# Designing a nanobody against cytochrome c556

A phenylalanine on one helix, with a glutamate as its neighbor, marks the surface of *Brachymonas* cytochrome c556 considered here. Loops and further helical residues surround the pair, and the binder is a nanobody of 115 residues. All structures and outcomes below come from computational prediction, and none has been measured in an assay.

Target sequence: MKSIAQWGRAVLVAGLGFSSVAASAQWMTFPKAEDAVAYRKGAFEVMEHHFSRLSAMALKRIPWDQAQAVEDANVVMVMARLPFHGFVPGSGAPLVNTRANEFVWTARPRFDASAQQLREKVDKLPAAARAGDLDVLKKLVIDAGSTCRKCHDQFRNR

Starting nanobody: QVQLVESGGGLVQAGGSLRLSCAASGFAVSDANNYWYRQAPGKEREWVAAIARIDGWTEYADSVKGRFTISRDNAKNTVYLQMNSLKPEDTAVYYCYVSGSKRYWGQGTQVTVSA

Co-folded model of the target and the binder:
Amino acid sequence: MKSIAQWGRAVLVAGLGFSSVAASAQWMTFPKAEDAVAYRKGAFEVMEHHFSRLSAMALKRIPWDQAQAVEDANVVMVMARLPFHGFVPGSGAPLVNTRANEFVWTARPRFDASAQQLREKVDKLPAAARAGDLDVLKKLVIDAGSTCRKCHDQFRNR
Amino acid sequence: QVQLVESGGGLVQAGGSLRLSCAASGFAVSDANNYWYRQAPGKEREWVAAIARIDGWTEYADSVKGRFTISRDNAKNTVYLQMNSLKPEDTAVYYCYVSGSKRYWGQGTQVTVSA
């Protein structure tokens, strides 16, 4: 685990061999738990916006724009990763006010598996967008959307 | 008004068993995720067990796996914690907790495990 919990240069200057470093690394990117909540909410909003526009093009609700579709697909792919950095310990109920339910932490392996399934679905979007294959892209956005809903049903309070 | 009322706590010798109940009123336990927490003297409140709203899967803290079982009876609107093979370190106030559209705590019930 890498962290800003730099070992303290003074400790290393003391010339004593130490075991590995670890610290409150999860807190080094979020000073307060509320910052982690705001980070993941904002990241999901970005993902939702670009996924919605990509989906609308794939479902023929708005005109197809291949350059825009590729951009949206690439953003969705990145954003399927970033929000999950915001689910640090101490950033859930009952300690903070959040729509994320407690299973995010109490069933962490299931939560992580759901996140991985989402990534596997959305990682296919950029290639389909580049190909301009609307039939394939339509199927992929439906599959990704279903994965989003399943995750929300399990891990988000209404 | 929503209420959660725990019962079934008490004094028990190590190796013994207790069954805690959390009777809910003002909402259906099937509409929320249901949890047990505990707080030992001088310690922070910690999660113990959980049962999911949708498919009823269960999760447990490592310290209680294999000894404690959470369950839900929707007809009685009640959540249970069966505690077996109790140890002195299980001594705590046990709280039921529900998490759905809103979050609610019970009042707590004392469990004391004597050596």

Residues are numbered sequentially along each chain, without an antibody numbering scheme. At the start, the nanobody's Asn33, Tyr35, Ala50, Ala52 and Trp57 surround target Phe103, while its Tyr35, Tyr97, Ser99 and Arg103 make polar contacts with target Glu102. Each step introduces one or more substitutions into the baseline, the best design so far, and is judged against it.

## E59M/R103Y

With E59M in CDR2 and R103Y in CDR3, predicted affinity is far lower. In the baseline, binder Glu59 rests against target Ala107. Binder Arg103 lies against target Ala93, hydrogen-bonds to the backbone of Thr98 and Ala100, and forms a salt bridge with Glu102. Tyrosine cannot supply that positive charge, but the variant has no reliable placement on the target, and neither substitution can be blamed individually.

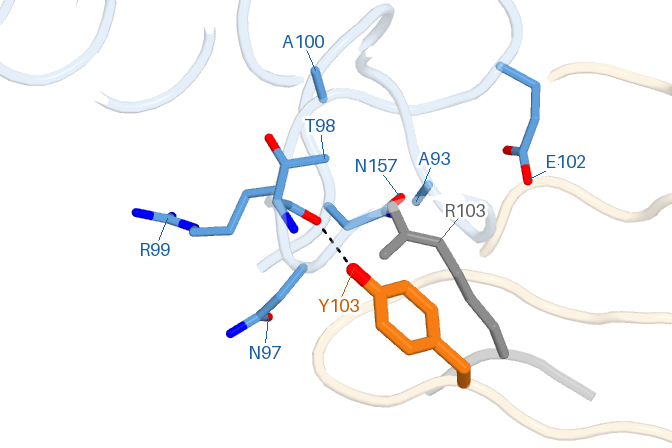
R103Y beside target Ala93, Thr98, Ala100 and Glu102, with the old side chain gray, the new one orange and target residues blue. In every panel, a dashed line is a polar contact in that particular model; some don't hold up in repeat predictions, and the text doesn't count them.

## S99N

S99N, in CDR3, lowers predicted affinity. The serine hydroxyl hydrogen-bonds to target Glu102 and Asn157, whereas the asparagine variant yields no trustworthy complex. Asparagine is also polar, but its larger amide may not fit the geometry that a short hydroxyl satisfies.

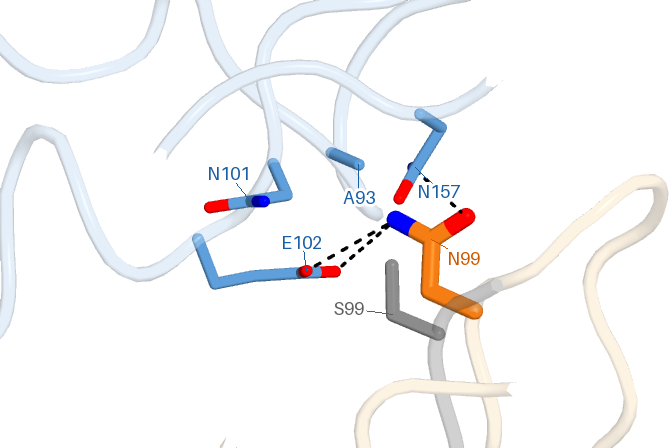
S99N with target Glu102 and Asn157.

## A28T/R53Y

The pair A28T/R53Y leaves predicted affinity about the same. Binder position 28, in CDR1, makes no lasting contact as either residue. In CDR2, Arg53 sits near the similarly charged target Arg158, and the tyrosine replacing it only grazes target Asp153. Removing a possible repulsion brings no evident benefit here, and the starting design remains the baseline.

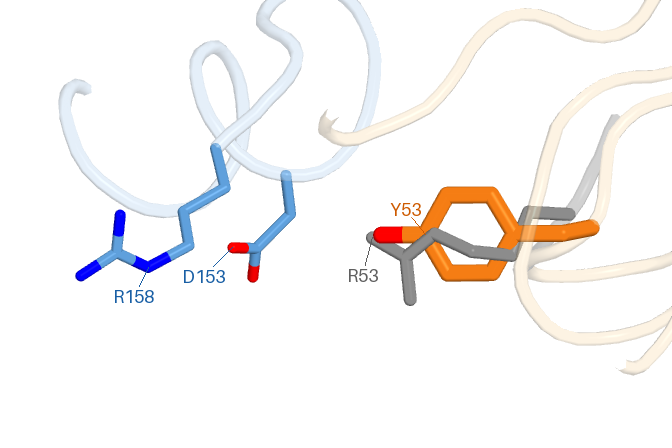
R53Y with target Asp153 and Arg158.

## A52W/E59F

Predicted affinity drops sharply with A52W/E59F, both in CDR2. Binder Ala52 originally touches target Phe103, and Glu59 touches target Ala107. The variant cannot be placed with confidence. A tryptophan where a methyl group already meets the phenyl ring plausibly causes crowding, although the phenylalanine at 59 may also contribute.

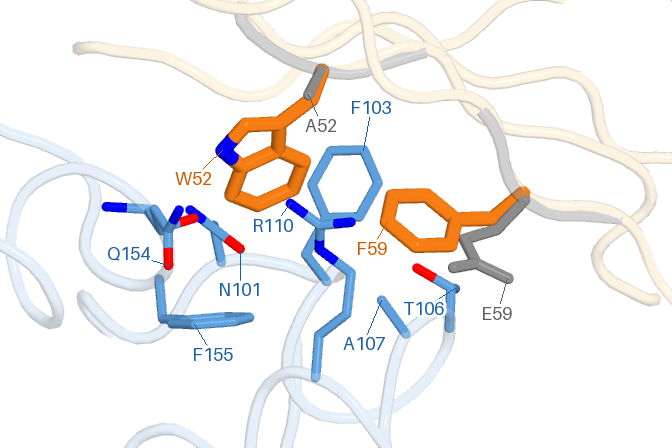
A52W/E59F laid onto the earlier design's pose, with target Phe103, Ala107 and Arg110.

## R103N

R103N alone gives a much lower predicted affinity, and no dependable binding arrangement emerges. Asparagine is shorter than arginine and neutral, so it probably cannot reach the target backbone at Thr98 and Ala100, and it cannot form the salt bridge with Glu102. This step isolates the binder's Arg103 as important to the modelled interface.

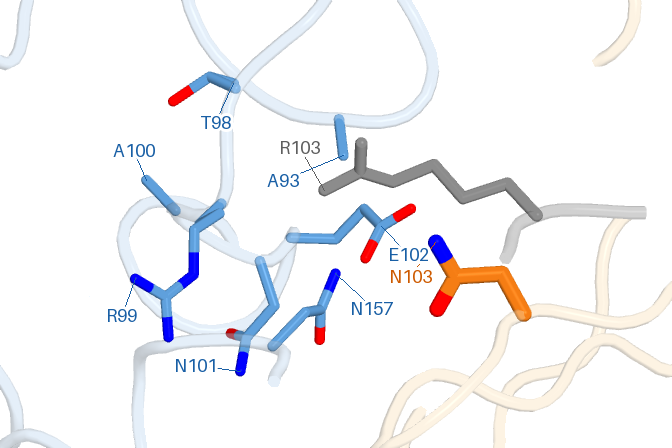
R103N with target Thr98, Ala100 and Glu102.

## I51Y/Y97R

Combining I51Y in CDR2 with Y97R in CDR3 yields lower predicted affinity. Binder Ile51 is only marginally in contact with target Phe103, while Tyr97 both lies against and hydrogen-bonds to target Glu102. An arginine might seem a natural partner for that glutamate, yet the variant's position is uncertain. Loss of the tyrosine and added bulk at 51 are both possible causes.

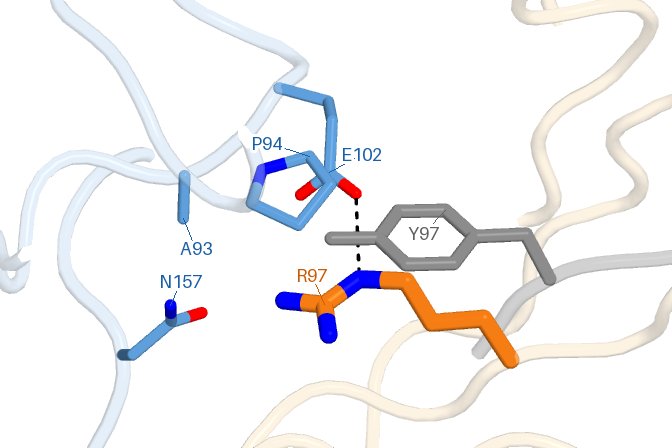
Y97R with target Pro94 and Glu102.

## Y35F

With Y35F, in CDR1, predicted affinity is higher. The tyrosine hydrogen-bonds to the side chain and backbone of target Glu102; phenylalanine gives up those bonds but keeps the ring against Glu102 and Phe103. New contacts appear elsewhere: binder Tyr37 meets target Pro94, binder Trp57 hydrogen-bonds to target Gln154, and binder Glu59 forms a salt bridge with target Arg110.

Removing the hydroxyl may let the surfaces settle together more favorably. A buried polar group must also repay the cost of shedding water, which a hydrogen bond does not always do. Y35F enters the baseline.

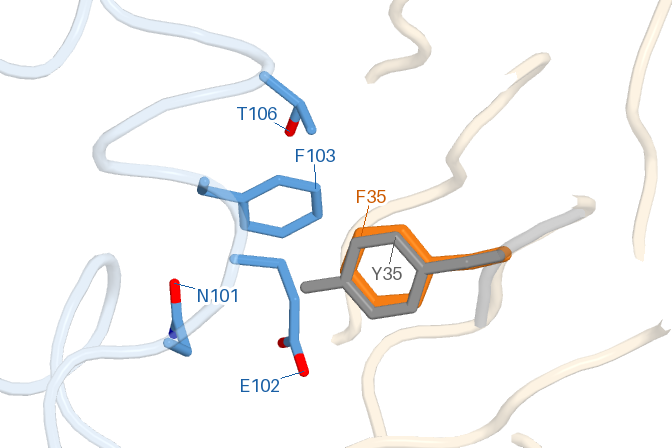
Y35F with target Glu102 and Phe103.

## F35L/I54Y

F35L/I54Y brings predicted affinity below that of the new baseline. Binder Leu35 still touches target Glu102 and Phe103, and Tyr54 in CDR2 lies against target Asp153 and Gln154 as the isoleucine does. However, the binder loses the contact of Tyr37 with target Pro94 and the hydrogen bond of Trp57 to target Gln154. Leucine may fill the space less well than a flat ring, but its effect cannot be separated from that of Tyr54.

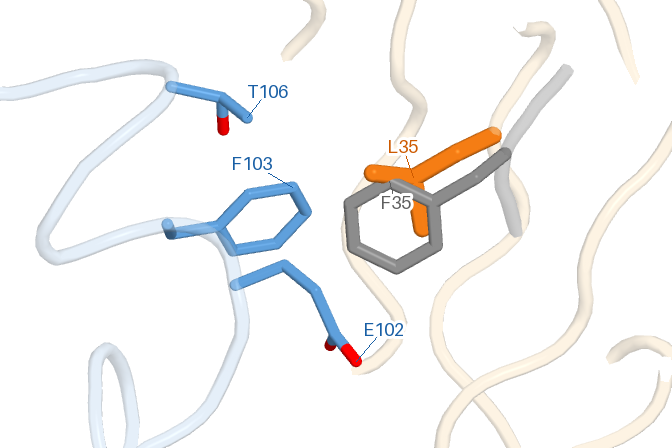
F35L with target Glu102, Phe103 and Thr106.

## D55W/R103Y

Predicted affinity is also lower for D55W/R103Y. In CDR2, Asp55 brushes target Gln154, and tryptophan finds no consistent partner. Binder Tyr103 lies against target Ala93 and Pro94 and hydrogen-bonds to Asn157, but arginine's salt bridge and backbone bonds are gone. The binder's Tyr37 and Trp105 also leave Pro94, and its Ile54 leaves Gln154. The lost arginine is the likelier cause, given the result for R103N.

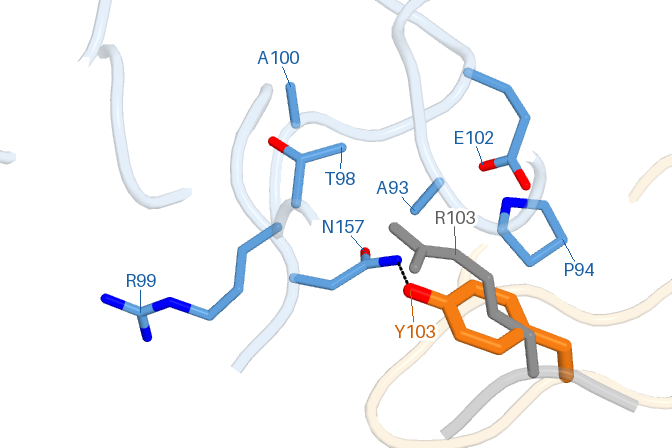
R103Y with target Ala93, Pro94, Glu102 and Asn157.

## A50F/R103T

A large fall in predicted affinity follows A50F/R103T. Binder Ala50, in CDR2, lies directly against target Phe103, where a second ring may find no room. Threonine at binder position 103 has neither the reach nor the charge that arginine brings to the target's loop and Glu102. Either could account for the lack of a credible complex.

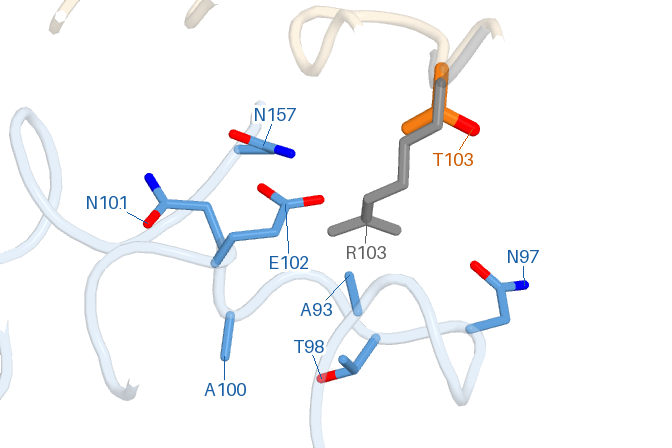
R103T laid onto the earlier design's pose, with target Thr98, Ala100 and Glu102.

## N33D/I54Q

N33D/I54Q raises predicted affinity. In CDR1, Asp33 retains the asparagine's contact with target Phe103 and adds a hydrogen bond to target Asn101, for whose amide a carboxylate is a good acceptor. Binder Gln54 touches target Asp153 and Gln154 more lightly than isoleucine, and the bond from binder Trp57 to Gln154 disappears.

The new hydrogen bond is a plausible source of the gain, but so is having a polar side chain in place of a hydrophobic one beside those polar target residues. Both substitutions are carried forward with Phe35.

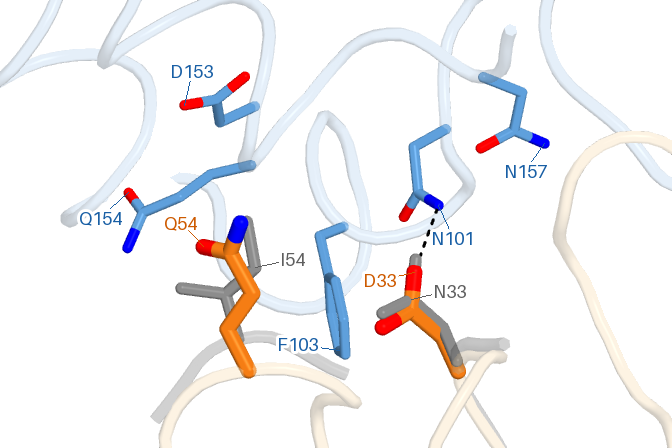
N33D/I54Q with target Asn101, Phe103, Asp153 and Gln154.

## D31N

Predicted affinity is essentially unchanged by D31N. Neither residue at this CDR1 position holds a contact with the target, so the charge probably matters little. The baseline keeps Asp31.

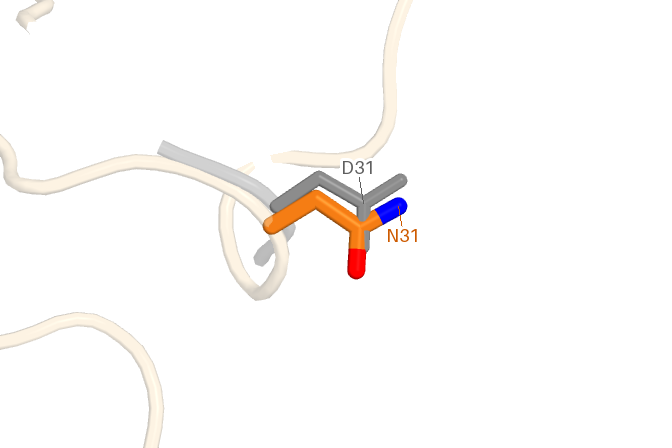
D31N, with no target residue close enough to be drawn.

## F35M/Q54S

For F35M/Q54S, predicted affinity is lower. Binder Met35 preserves the contacts with target Glu102 and Phe103, while the short Ser54 loses even glutamine's light touch on target Asp153 and Gln154. A new hydrogen bond from binder Arg53 to target Asn157 does not compensate. As with leucine, the result is consistent with a preference for a ring at 35, though position 54 again changes at the same time.

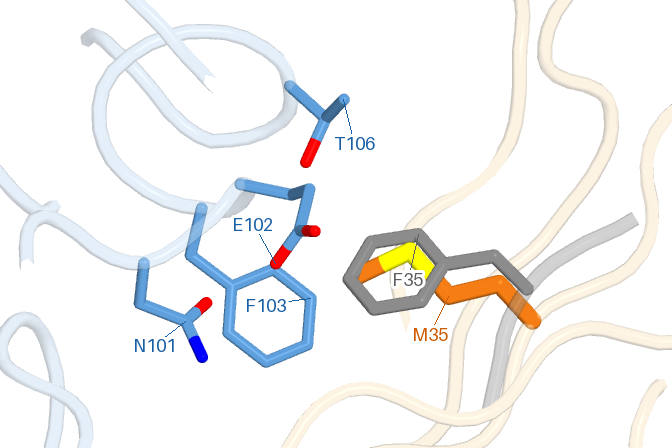
F35M with target Glu102 and Phe103.

## R53K/R103K

Although R53K/R103K preserves both charges, predicted affinity is far lower. In the current baseline, binder Arg53 hydrogen-bonds to the backbone of target Asp153, a residue that Lys53 scarcely reaches. Binder Lys103 keeps the contact with target Ala93 but loses the bonds to Thr98 and Ala100 and the salt bridge with Glu102. The binder's Tyr37 and Trp105 also come away from target Pro94.

Arginine's flat guanidinium group can donate hydrogen bonds across a wider span than lysine's amine. Charge alone therefore seems insufficient, although the two substitutions may share the loss.

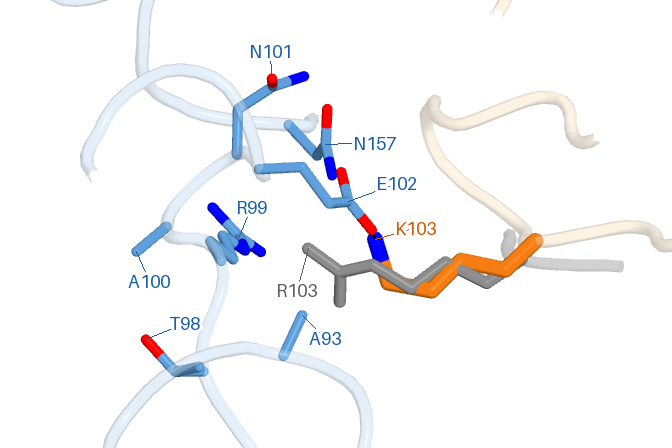
R103K with target Ala93, Thr98, Ala100 and Glu102.

## F35Y

Restoring tyrosine through F35Y lowers predicted affinity. The ring still lies against target Glu102 and Phe103, and the hydroxyl now hydrogen-bonds to target Asn101. The contacts alone do not explain the decline, but it agrees with the earlier Y35F result: in both backgrounds, the predictions prefer the ring without its hydroxyl, even when that hydroxyl finds a partner.

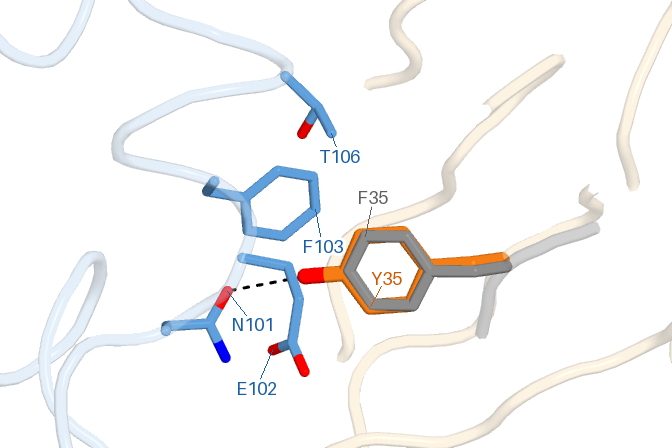
F35Y with target Asn101, Glu102 and Phe103.

## S101R

S101R, in CDR3, makes no appreciable difference to predicted affinity. The serine only skims target Arg158, and the arginine brings a second positive charge near it. Flexible side chains at the rim can probably turn toward solvent and soften the repulsion. The substitution is not retained.

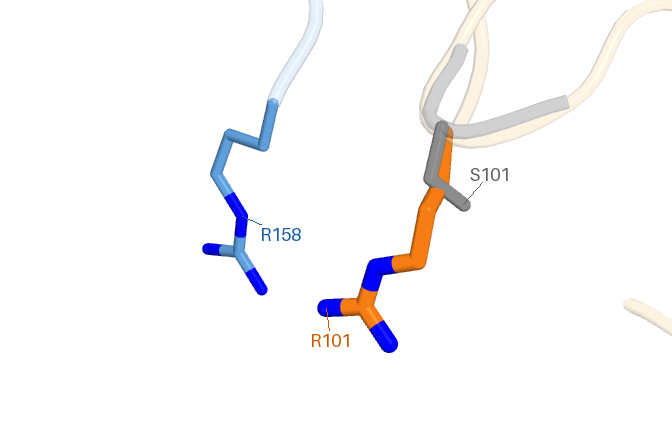
S101R with target Arg158.

## R103L

With R103L, predicted affinity is lower. Leucine touches target Pro94 but gives up arginine's contacts with Ala93, Thr98, Ala100 and Glu102, and binder Tyr37 loses its own contact with Pro94. Hydrophobic packing apparently cannot replace that polar network.

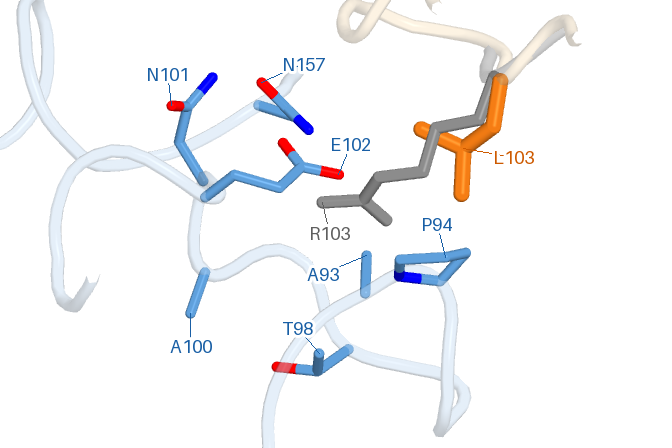
R103L with target Pro94, Thr98, Ala100 and Glu102.

## The resulting design

The best design carries N33D/Y35F/I54Q. Its predicted affinity is far higher than that of the starting nanobody, and its interface is modelled with confidence.

Final nanobody: QVQLVESGGGLVQAGGSLRLSCAASGFAVSDADNFWYRQAPGKEREWVAAIARQDGWTEYADSVKGRFTISRDNAKNTVYLQMNSLKPEDTAVYYCYVSGSKRYWGQGTQVTVSA

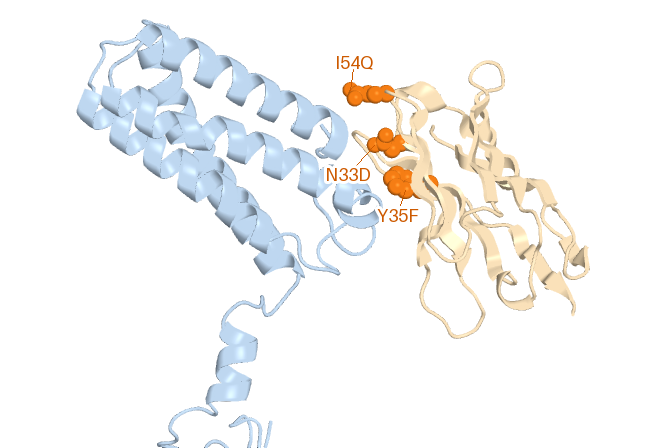
The final complex, with the target pale blue, the binder pale orange and the side chains that differ from the start as orange spheres.

## What this target wants from a binder

The predictions favor an interface built around target Glu102 and Phe103. The clearest requirement is arginine at binder position 103, linking Glu102 to the backbone of the neighboring loop; every variant that replaces it, even with lysine, has lower predicted affinity. The small hydroxyl of binder Ser99 bridges Glu102 and Asn157 and is preferred to asparagine. Binder Tyr97 also engages Glu102, though it is never varied alone.

Against target Phe103, the predictions favor phenylalanine at binder position 35 and, less certainly, the small alanines at 50 and 52. Asp33, which reaches target Asn101, and Gln54 are favored as a pair. Around this core, the binder's Tyr37 and Trp105 cover target Pro94, Trp47 meets Thr106, Trp57 spans Phe103, Ala107 and Arg110, and Glu59 pairs with Arg110.

The changes to avoid are the loss of binder Arg103, a hydroxyl on the ring at 35 and, on the weaker evidence of paired substitutions, aliphatic residues at 35 or bulky aromatics at 50 and 52. The substitutions tried at binder positions 28, 31 and 101, which lie at or beyond the rim, offer no predicted gain.